The target, an NAD kinase from unclassified Elusimicrobiota: MSKIIAVFYNPDKPNIKNIFAHLIEWLKKQGVQVIAKLSHADLRLAEFALVLGGDGTILRVGRTLAPHGIPILGINLGRLGFLAETDIKDLYKILKKALNKELKIEDRDMLKISVFRDGKNKRSKTEISDNLVKSSLALNDCYIHTGSSSRIIELDAYVNGEFLATYIGDGLIVSTPTGSTAYSLAASGPIVVPQLPVMLLTPICPHTLAQRPLLVSSQDQVELVIKNCALSKFIFLSFDGQESVSIQLKDRIRIENASQKLKLLVDPKRSYYQILRTKLRWGER

The starting binder, a 66-residue minibinder: MKSKEEREREFRREMRRELRFARDMIEDNDGRFPFSEPLFIRIYRKKFARYSPEQIDRFIAELRKI

Predicted starting complex, target first:
Amino acid sequence: MSKIIAVFYNPDKPNIKNIFAHLIEWLKKQGVQVIAKLSHADLRLAEFALVLGGDGTILRVGRTLAPHGIPILGINLGRLGFLAETDIKDLYKILKKALNKELKIEDRDMLKISVFRDGKNKRSKTEISDNLVKSSLALNDCYIHTGSSSRIIELDAYVNGEFLATYIGDGLIVSTPTGSTAYSLAASGPIVVPQLPVMLLTPICPHTLAQRPLLVSSQDQVELVIKNCALSKFIFLSFDGQESVSIQLKDRIRIENASQKLKLLVDPKRSYYQILRTKLRWGER
Amino acid sequence: MKSKEEREREFRREMRRELRFARDMIEDNDGRFPFSEPLFIRIYRKKFARYSPEQIDRFIAELRKI
């Protein structure tokens, strides 16, 4: 029985088609069957997915691959990523290790996000589940924002049903530890190492300095309700910065740790802290 | 006790660091801003609030080129 490997790439990168063609030929010579489409009927049979591109390419395919439990081996195309850790120059070396089962699996928490509309229904005892209008996974984050930074959003936040705060500002980011180095970091959130069992709430330009980023348990359920906004039709919920949906006043947005985790294939000898120092240029004057 | 020249060198170093991070984030998101451009600029103005208005304007000009 030949091995089945999924291969995905960022089509916008220069020279990627030549790299892909050579890779496919090499894999076939190793007796490996290749799947290159997320819609392929046998996708779930893939032993792992090789992703050629940056962290954004991994985010895009990861939301589909994680429900199947397919580990991802990320290969950057000359620019180190937090997920795409291996440089293309080492592609065949690391790929041989993956085929020989010499890499380890590292789990990354994901968010499950559910949007409920008109959640109170007299005919149902489970109010929130009656009007589920969107459900999505995110590896990094989800965040509420407007299309313009000039509009103020008022959000009520709850943790396990208990009122936390009303966030007044440009929005709120709810992030995994993996996402702490992405949009949350831009909004002045802390860096959180991937294995900590937390979710991170980072306000976007809050109107009070007292509303600092907050960590809660990964076992907690965060619920956000949009209390007020000047132009409600311009309120959006974005997932990993790659997909957005329009949301309305009084929508209830539930964010919790997903049962699915994104599985990364990593070299056992690799150092997360070295990646962190390199990406953030720590120690530079 | 920092000279005007030394403070300018610190600004340029921090600006280069933040521009690199912003470029990386945009490239990681397929060339798209994770926020609207006005919000993106407001976030970075807040990060650089301790610098002079002239320095901030120079940084924002570089940020818009991304």

The target's site combines a largely nonpolar patch (Y143, Y183, A186, I204) with charged residues, including R79, D170, K279 and R281. The binder meets it with two helices and their connecting loop. Every structure and outcome here is computed from models of the interface, not measured. Each trial makes swaps in the parent, the best binder so far.

## Trial 1

Binder L39 rests against target D170 and I204, K46 grazes C205 and P206, and K47 hydrogen-bonds to the target's A186 backbone. What do L39N, K46A and K47Y do?

Prediction: Computed binding goes down sharply, and no reliable pose emerges. Losing leucine's packing or lysine's hydrogen bond could be responsible.

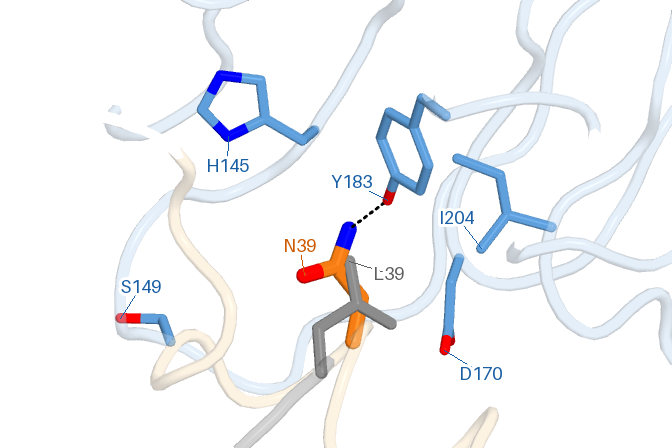
L39N near target D170 and I204, with the old side chain gray, the new one orange and target residues blue. The close-ups each come from a single predicted structure, whose polar contacts are dashed; a bond that most other predictions lack is treated as absent in the text.

## Trial 2

Binder R42 forms a salt bridge with target D170, while K47 bonds to the target backbone. What follows from R42N and K47W?

Prediction: Computed binding goes far down, leaving the binder's placement uncertain. Asparagine cannot form a salt bridge, and tryptophan may fit poorly in lysine's place.

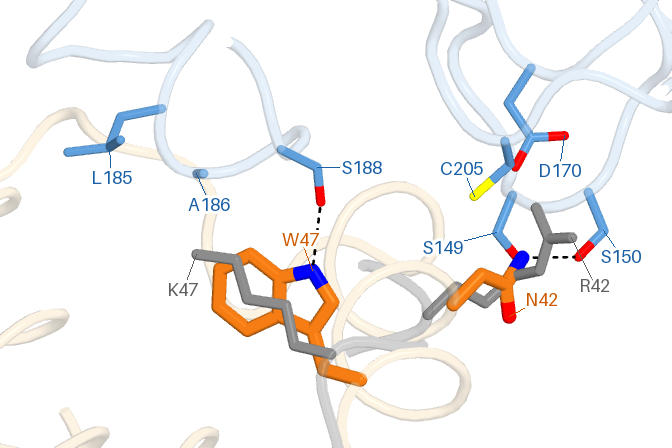
R42N and K47W with target D170, L185 and A186.

## Trial 3

Binder R20 lies against target R281, positive beside positive, and F21 packs against L185 and A186. How do R20H and F21Q fare?

Prediction: Computed binding goes up, and this becomes the parent. H20 keeps contact with target R281 and hydrogen-bonds to the K279 backbone, while Q21 leans on target L280. Mostly neutral histidine plausibly eases the repulsion, though the swaps share the credit.

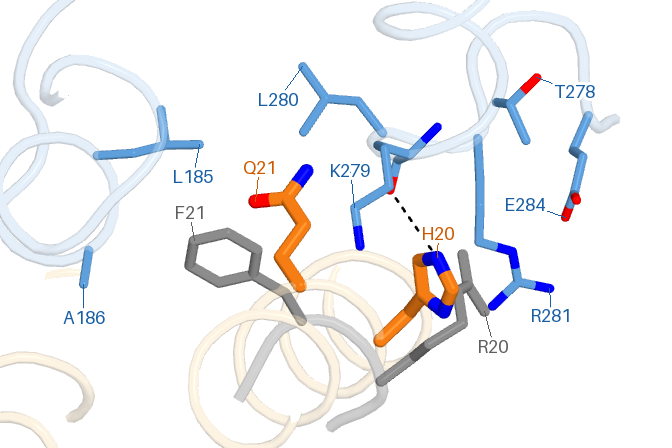
R20H and F21Q near target L185, K279, L280 and R281.

## Trial 4

Binder D24 pairs with target R79 and K279, F35 sits against Y143 and Y183, and K47 now bonds to the backbone of both L185 and A186. What about D24N, F35A and K47L?

Prediction: Down goes computed binding, by a wide margin, with no dependable pose. Charge pairing, an aromatic ring and a hydrogen-bond donor vanish together, so the cause is unclear.

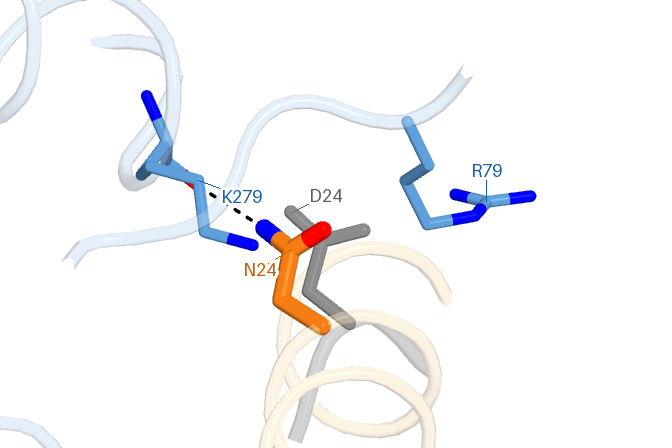
D24N beside target R79 and K279.

## Trial 5

Binder H20 bonds to the target's K279 backbone, and K47 to its L185 and A186 backbone. What happens with H20V and K47E?

Prediction: Computed binding goes down steeply, and the model cannot settle on a pose. Backbone carbonyl oxygens need hydrogen-bond donors, and neither new side chain offers one.

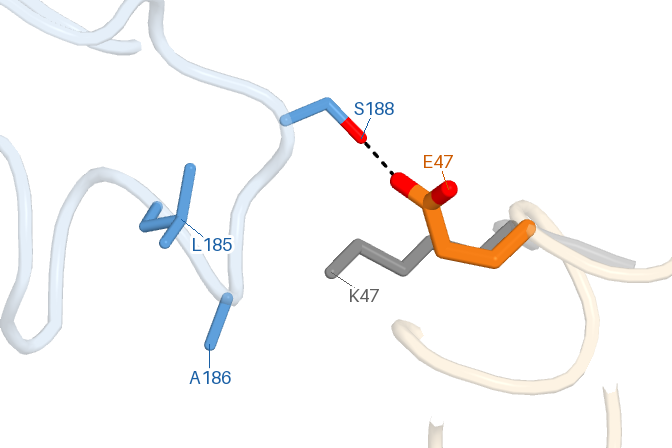
K47E near target L185, A186 and S188.

## Trial 6

Binder R17 has no lasting target contact, while H20 touches target R281 and bonds to K279. Where do R17K and H20F lead?

Prediction: Computed binding goes down. K17 stays clear of the target, and F20 still lies against R281 but loses the hydrogen bond. A ring alone seems insufficient here.

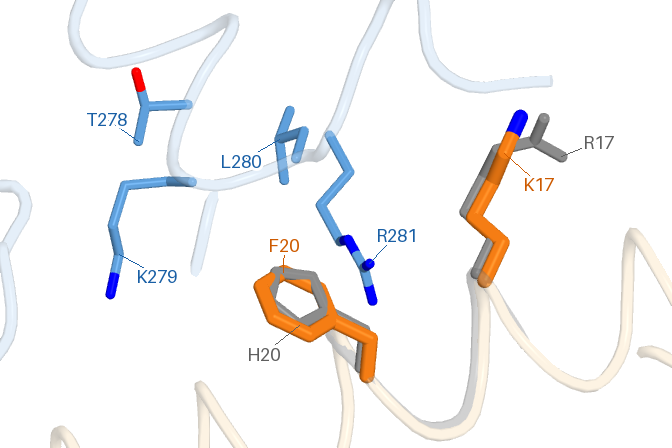
H20F and R17K, with target K279, L280 and R281.

## Trial 7

Binder D30 hydrogen-bonds to target N10 and touches G56, L39 meets D170, and I43 packs against I204 and C205. What comes of D30E, L39N and I43G?

Prediction: There is a large drop in computed binding, and no trustworthy pose. The binder's second helix loses nonpolar bulk, and glycine may also loosen it. The longer acid's role is unknown.

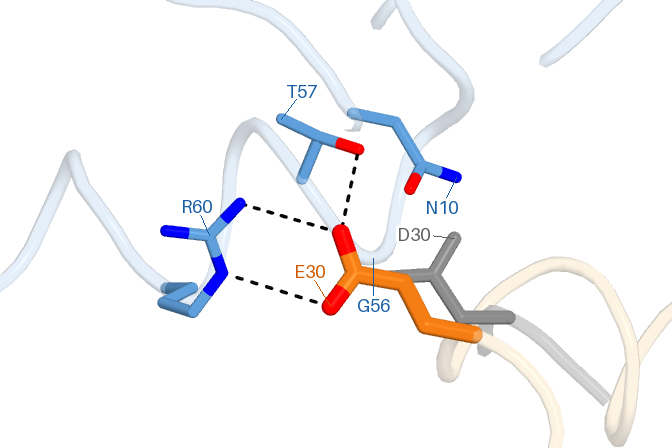
D30E among target N10, G56, T57 and R60.

## Trial 8

Binder P34 rests on target Y183 and bonds through its backbone to Y143, while K47 holds the target backbone. What is the effect of P34V and K47E?

Prediction: Computed binding goes far down, without a credible pose. Proline may shape the loop, but every design that replaces K47 has lost its pose, making that swap a suspect too.

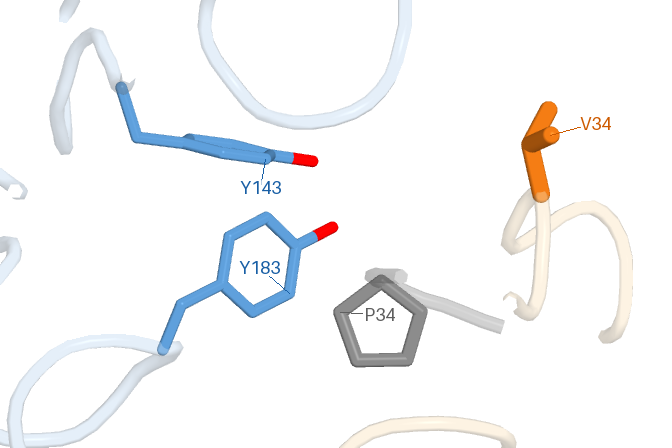
P34V laid onto the parent's pose, beside target Y143 and Y183.

## Trial 9

Binder E27 touches target R79, F35 contacts Y143 and Y183, and L39 meets D170. How does the interface take E27R, F35I and L39Y?

Prediction: Computed binding goes down. Y39 reaches target Y143 and H145 as well as D170, but I35 makes no steady contact, and R27 puts a positive charge beside target R79. Repulsion and lost loop packing may outweigh tyrosine's reach.

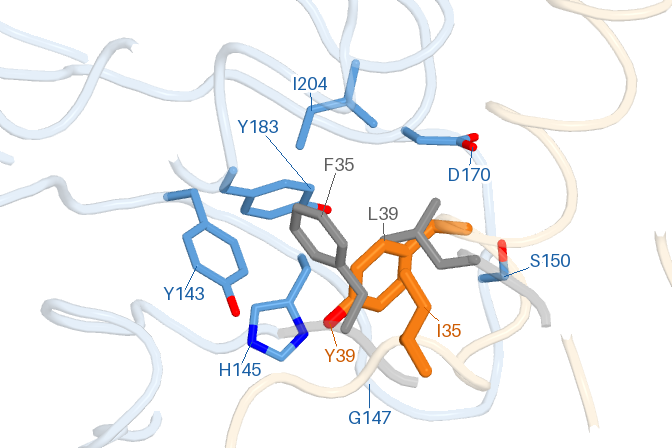
L39Y and F35I near target Y143, H145, D170 and Y183.

## Trial 10

Binder D24 pairs with target R79 and K279, M25 lies on Y183 and A186, and F35 on Y143 and Y183. What do D24N, M25I and F35A bring?

Prediction: Up goes computed binding, giving a new parent. N24 bonds to the target's K279 backbone, and I25 packs against A182 and A186. A35 touches target H145 and Y183, its backbone bonding to Y143, and binder F40 now reaches Y183 and A186. Smaller side chains may let the surfaces fit together better.

D24N and F35A also appear in trial 4, which points to K47L as the trouble there, although M25I and the retained lysine both distinguish this design.

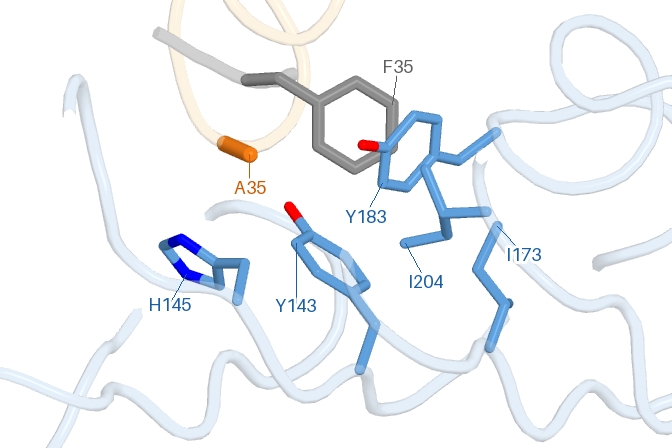
F35A near target Y143, H145 and Y183.

## Trial 11

Binder R7 and D57 have no regular target contacts, while E27 forms a salt bridge and a backbone hydrogen bond with target R79. What do R7I, E27D and D57E change?

Prediction: Computed binding holds about level, and the parent stays. I7 and E57 remain off the interface. D27 loses the backbone bond but keeps the salt bridge, suggesting that charge matters more than length.

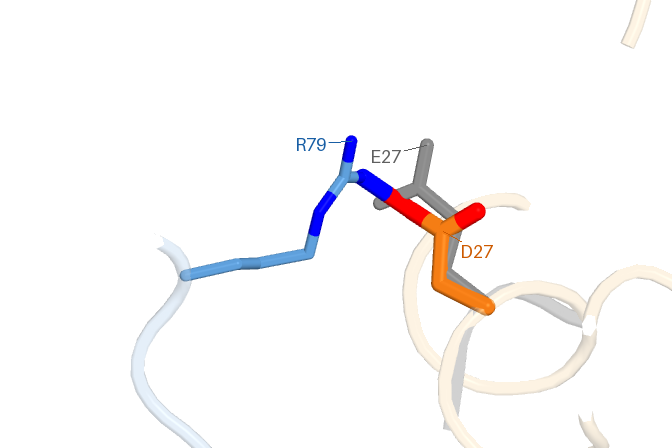
E27D beside target R79.

## Trial 12

Binder D28 pairs with target R79 and K279 despite lying near the acidic D55. S36 bonds to the target's G147 backbone, and K46 touches C205. What results from D28T, S36T and K46D?

Prediction: Computed binding goes down a long way. T28 keeps a backbone bond to target G56 but loses the salt bridges, T36 loses steady contact, and D46 still touches C205. Those lost polar links, and the binder loop's weakened hold on both target tyrosines, probably outweigh any relief near D55.

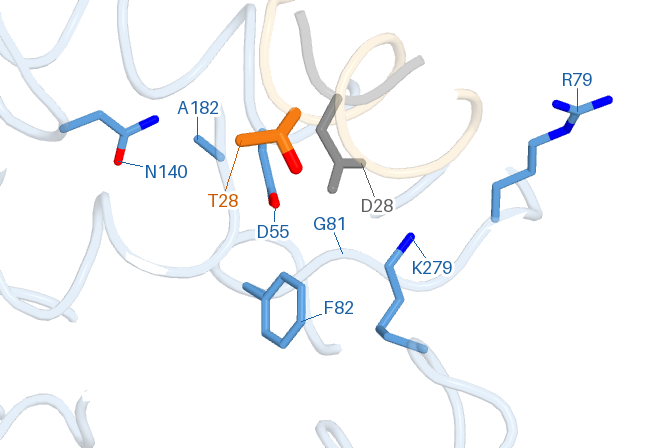
D28T among target D55, R79 and K279.

## Trial 13

Binder I25 sits on target A182 and A186, and E27 pairs with R79. How do I25H and E27A turn out?

Prediction: The fall in computed binding is large. H25 touches only target A182, and A27 touches R79 without a salt bridge. A polar ring probably suits the alanine patch poorly, though the missing charge could matter as much.

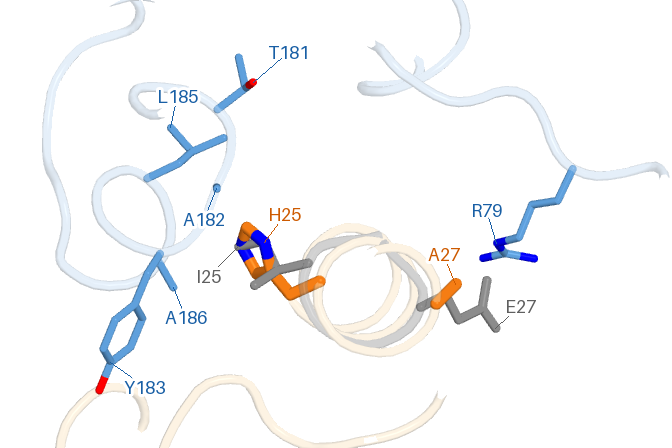
I25H and E27A with target R79, A182 and A186.

## Trial 14

Binder S36 bonds to the target's G147 backbone, while R42 touches S150 and pairs with D170. What about S36N and R42M?

Prediction: Computed binding goes down. N36 has no stable contact, and M42 only brushes target S150, D170 and C205. Methionine offers length without charge, and new hydrogen bonds from binder N29 and D30 apparently do not compensate.

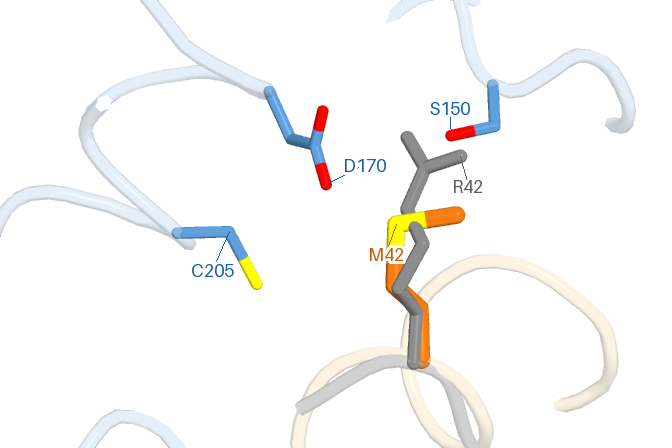
R42M near target S150, D170 and C205.

## Trial 15

Binder R16 and E37 make no consistent target contact, and K46 rests on target C205. What do R16E, E37R and K46R do?

Prediction: Computed binding goes up, and all three swaps are kept. R46 retains target C205 and adds a hydrogen bond to the P206 backbone. E16 grazes target R281, while R37 stays clear. Arginine's reach is a plausible explanation, but no trial isolates it.

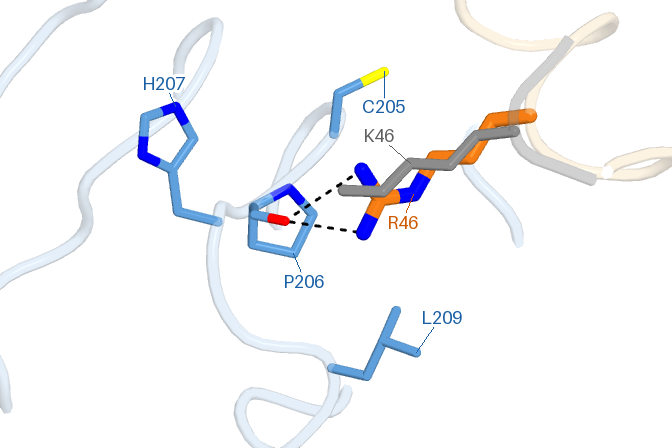
K46R beside target C205 and P206.

## What the target favors

The best design carries the swaps from trials 3, 10 and 15, and its computed binding is far above the start's: MKSKEEREREFRREMERELHQARNIIEDNDGRFPASRPLFIRIYRRKFARYSPEQIDRFIAELRKI

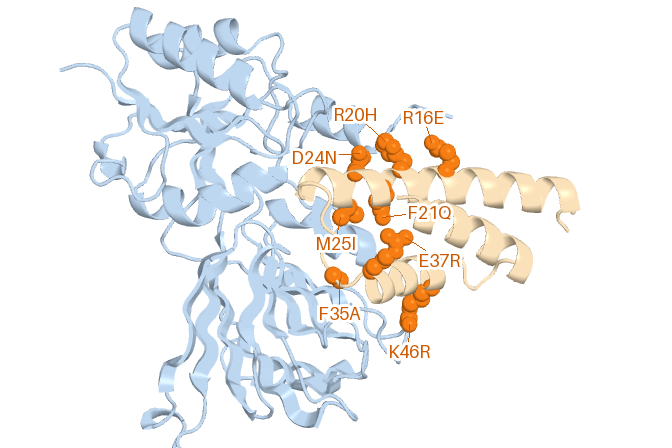
The final complex, with the target pale blue, the binder pale orange and changed side chains as orange spheres.

Swaps always came in groups, so each preference is an inference. Along the binder's first helix, the predictions favor hydrogen-bond donors at 20 and 24 for the target's K279 backbone, with Q21 alongside. They favor a compact nonpolar residue at 25 for target A182 and A186, and acids at 27 and 28 for target R79 and K279.

In the binder's loop, they favor P34 and a small residue at 35 against the target's tyrosines, and serine at 36. On its second helix, they favor nonpolar residues at 39 and 43 near target I204, arginine at 42 for target D170, and long basic donors at 46 and 47 for the target backbone.

Designs score worse when they replace K47, remove the charge at 28 or 42, strip nonpolar bulk from 39 and 43, or face target R79 with a neutral or positive residue at 27.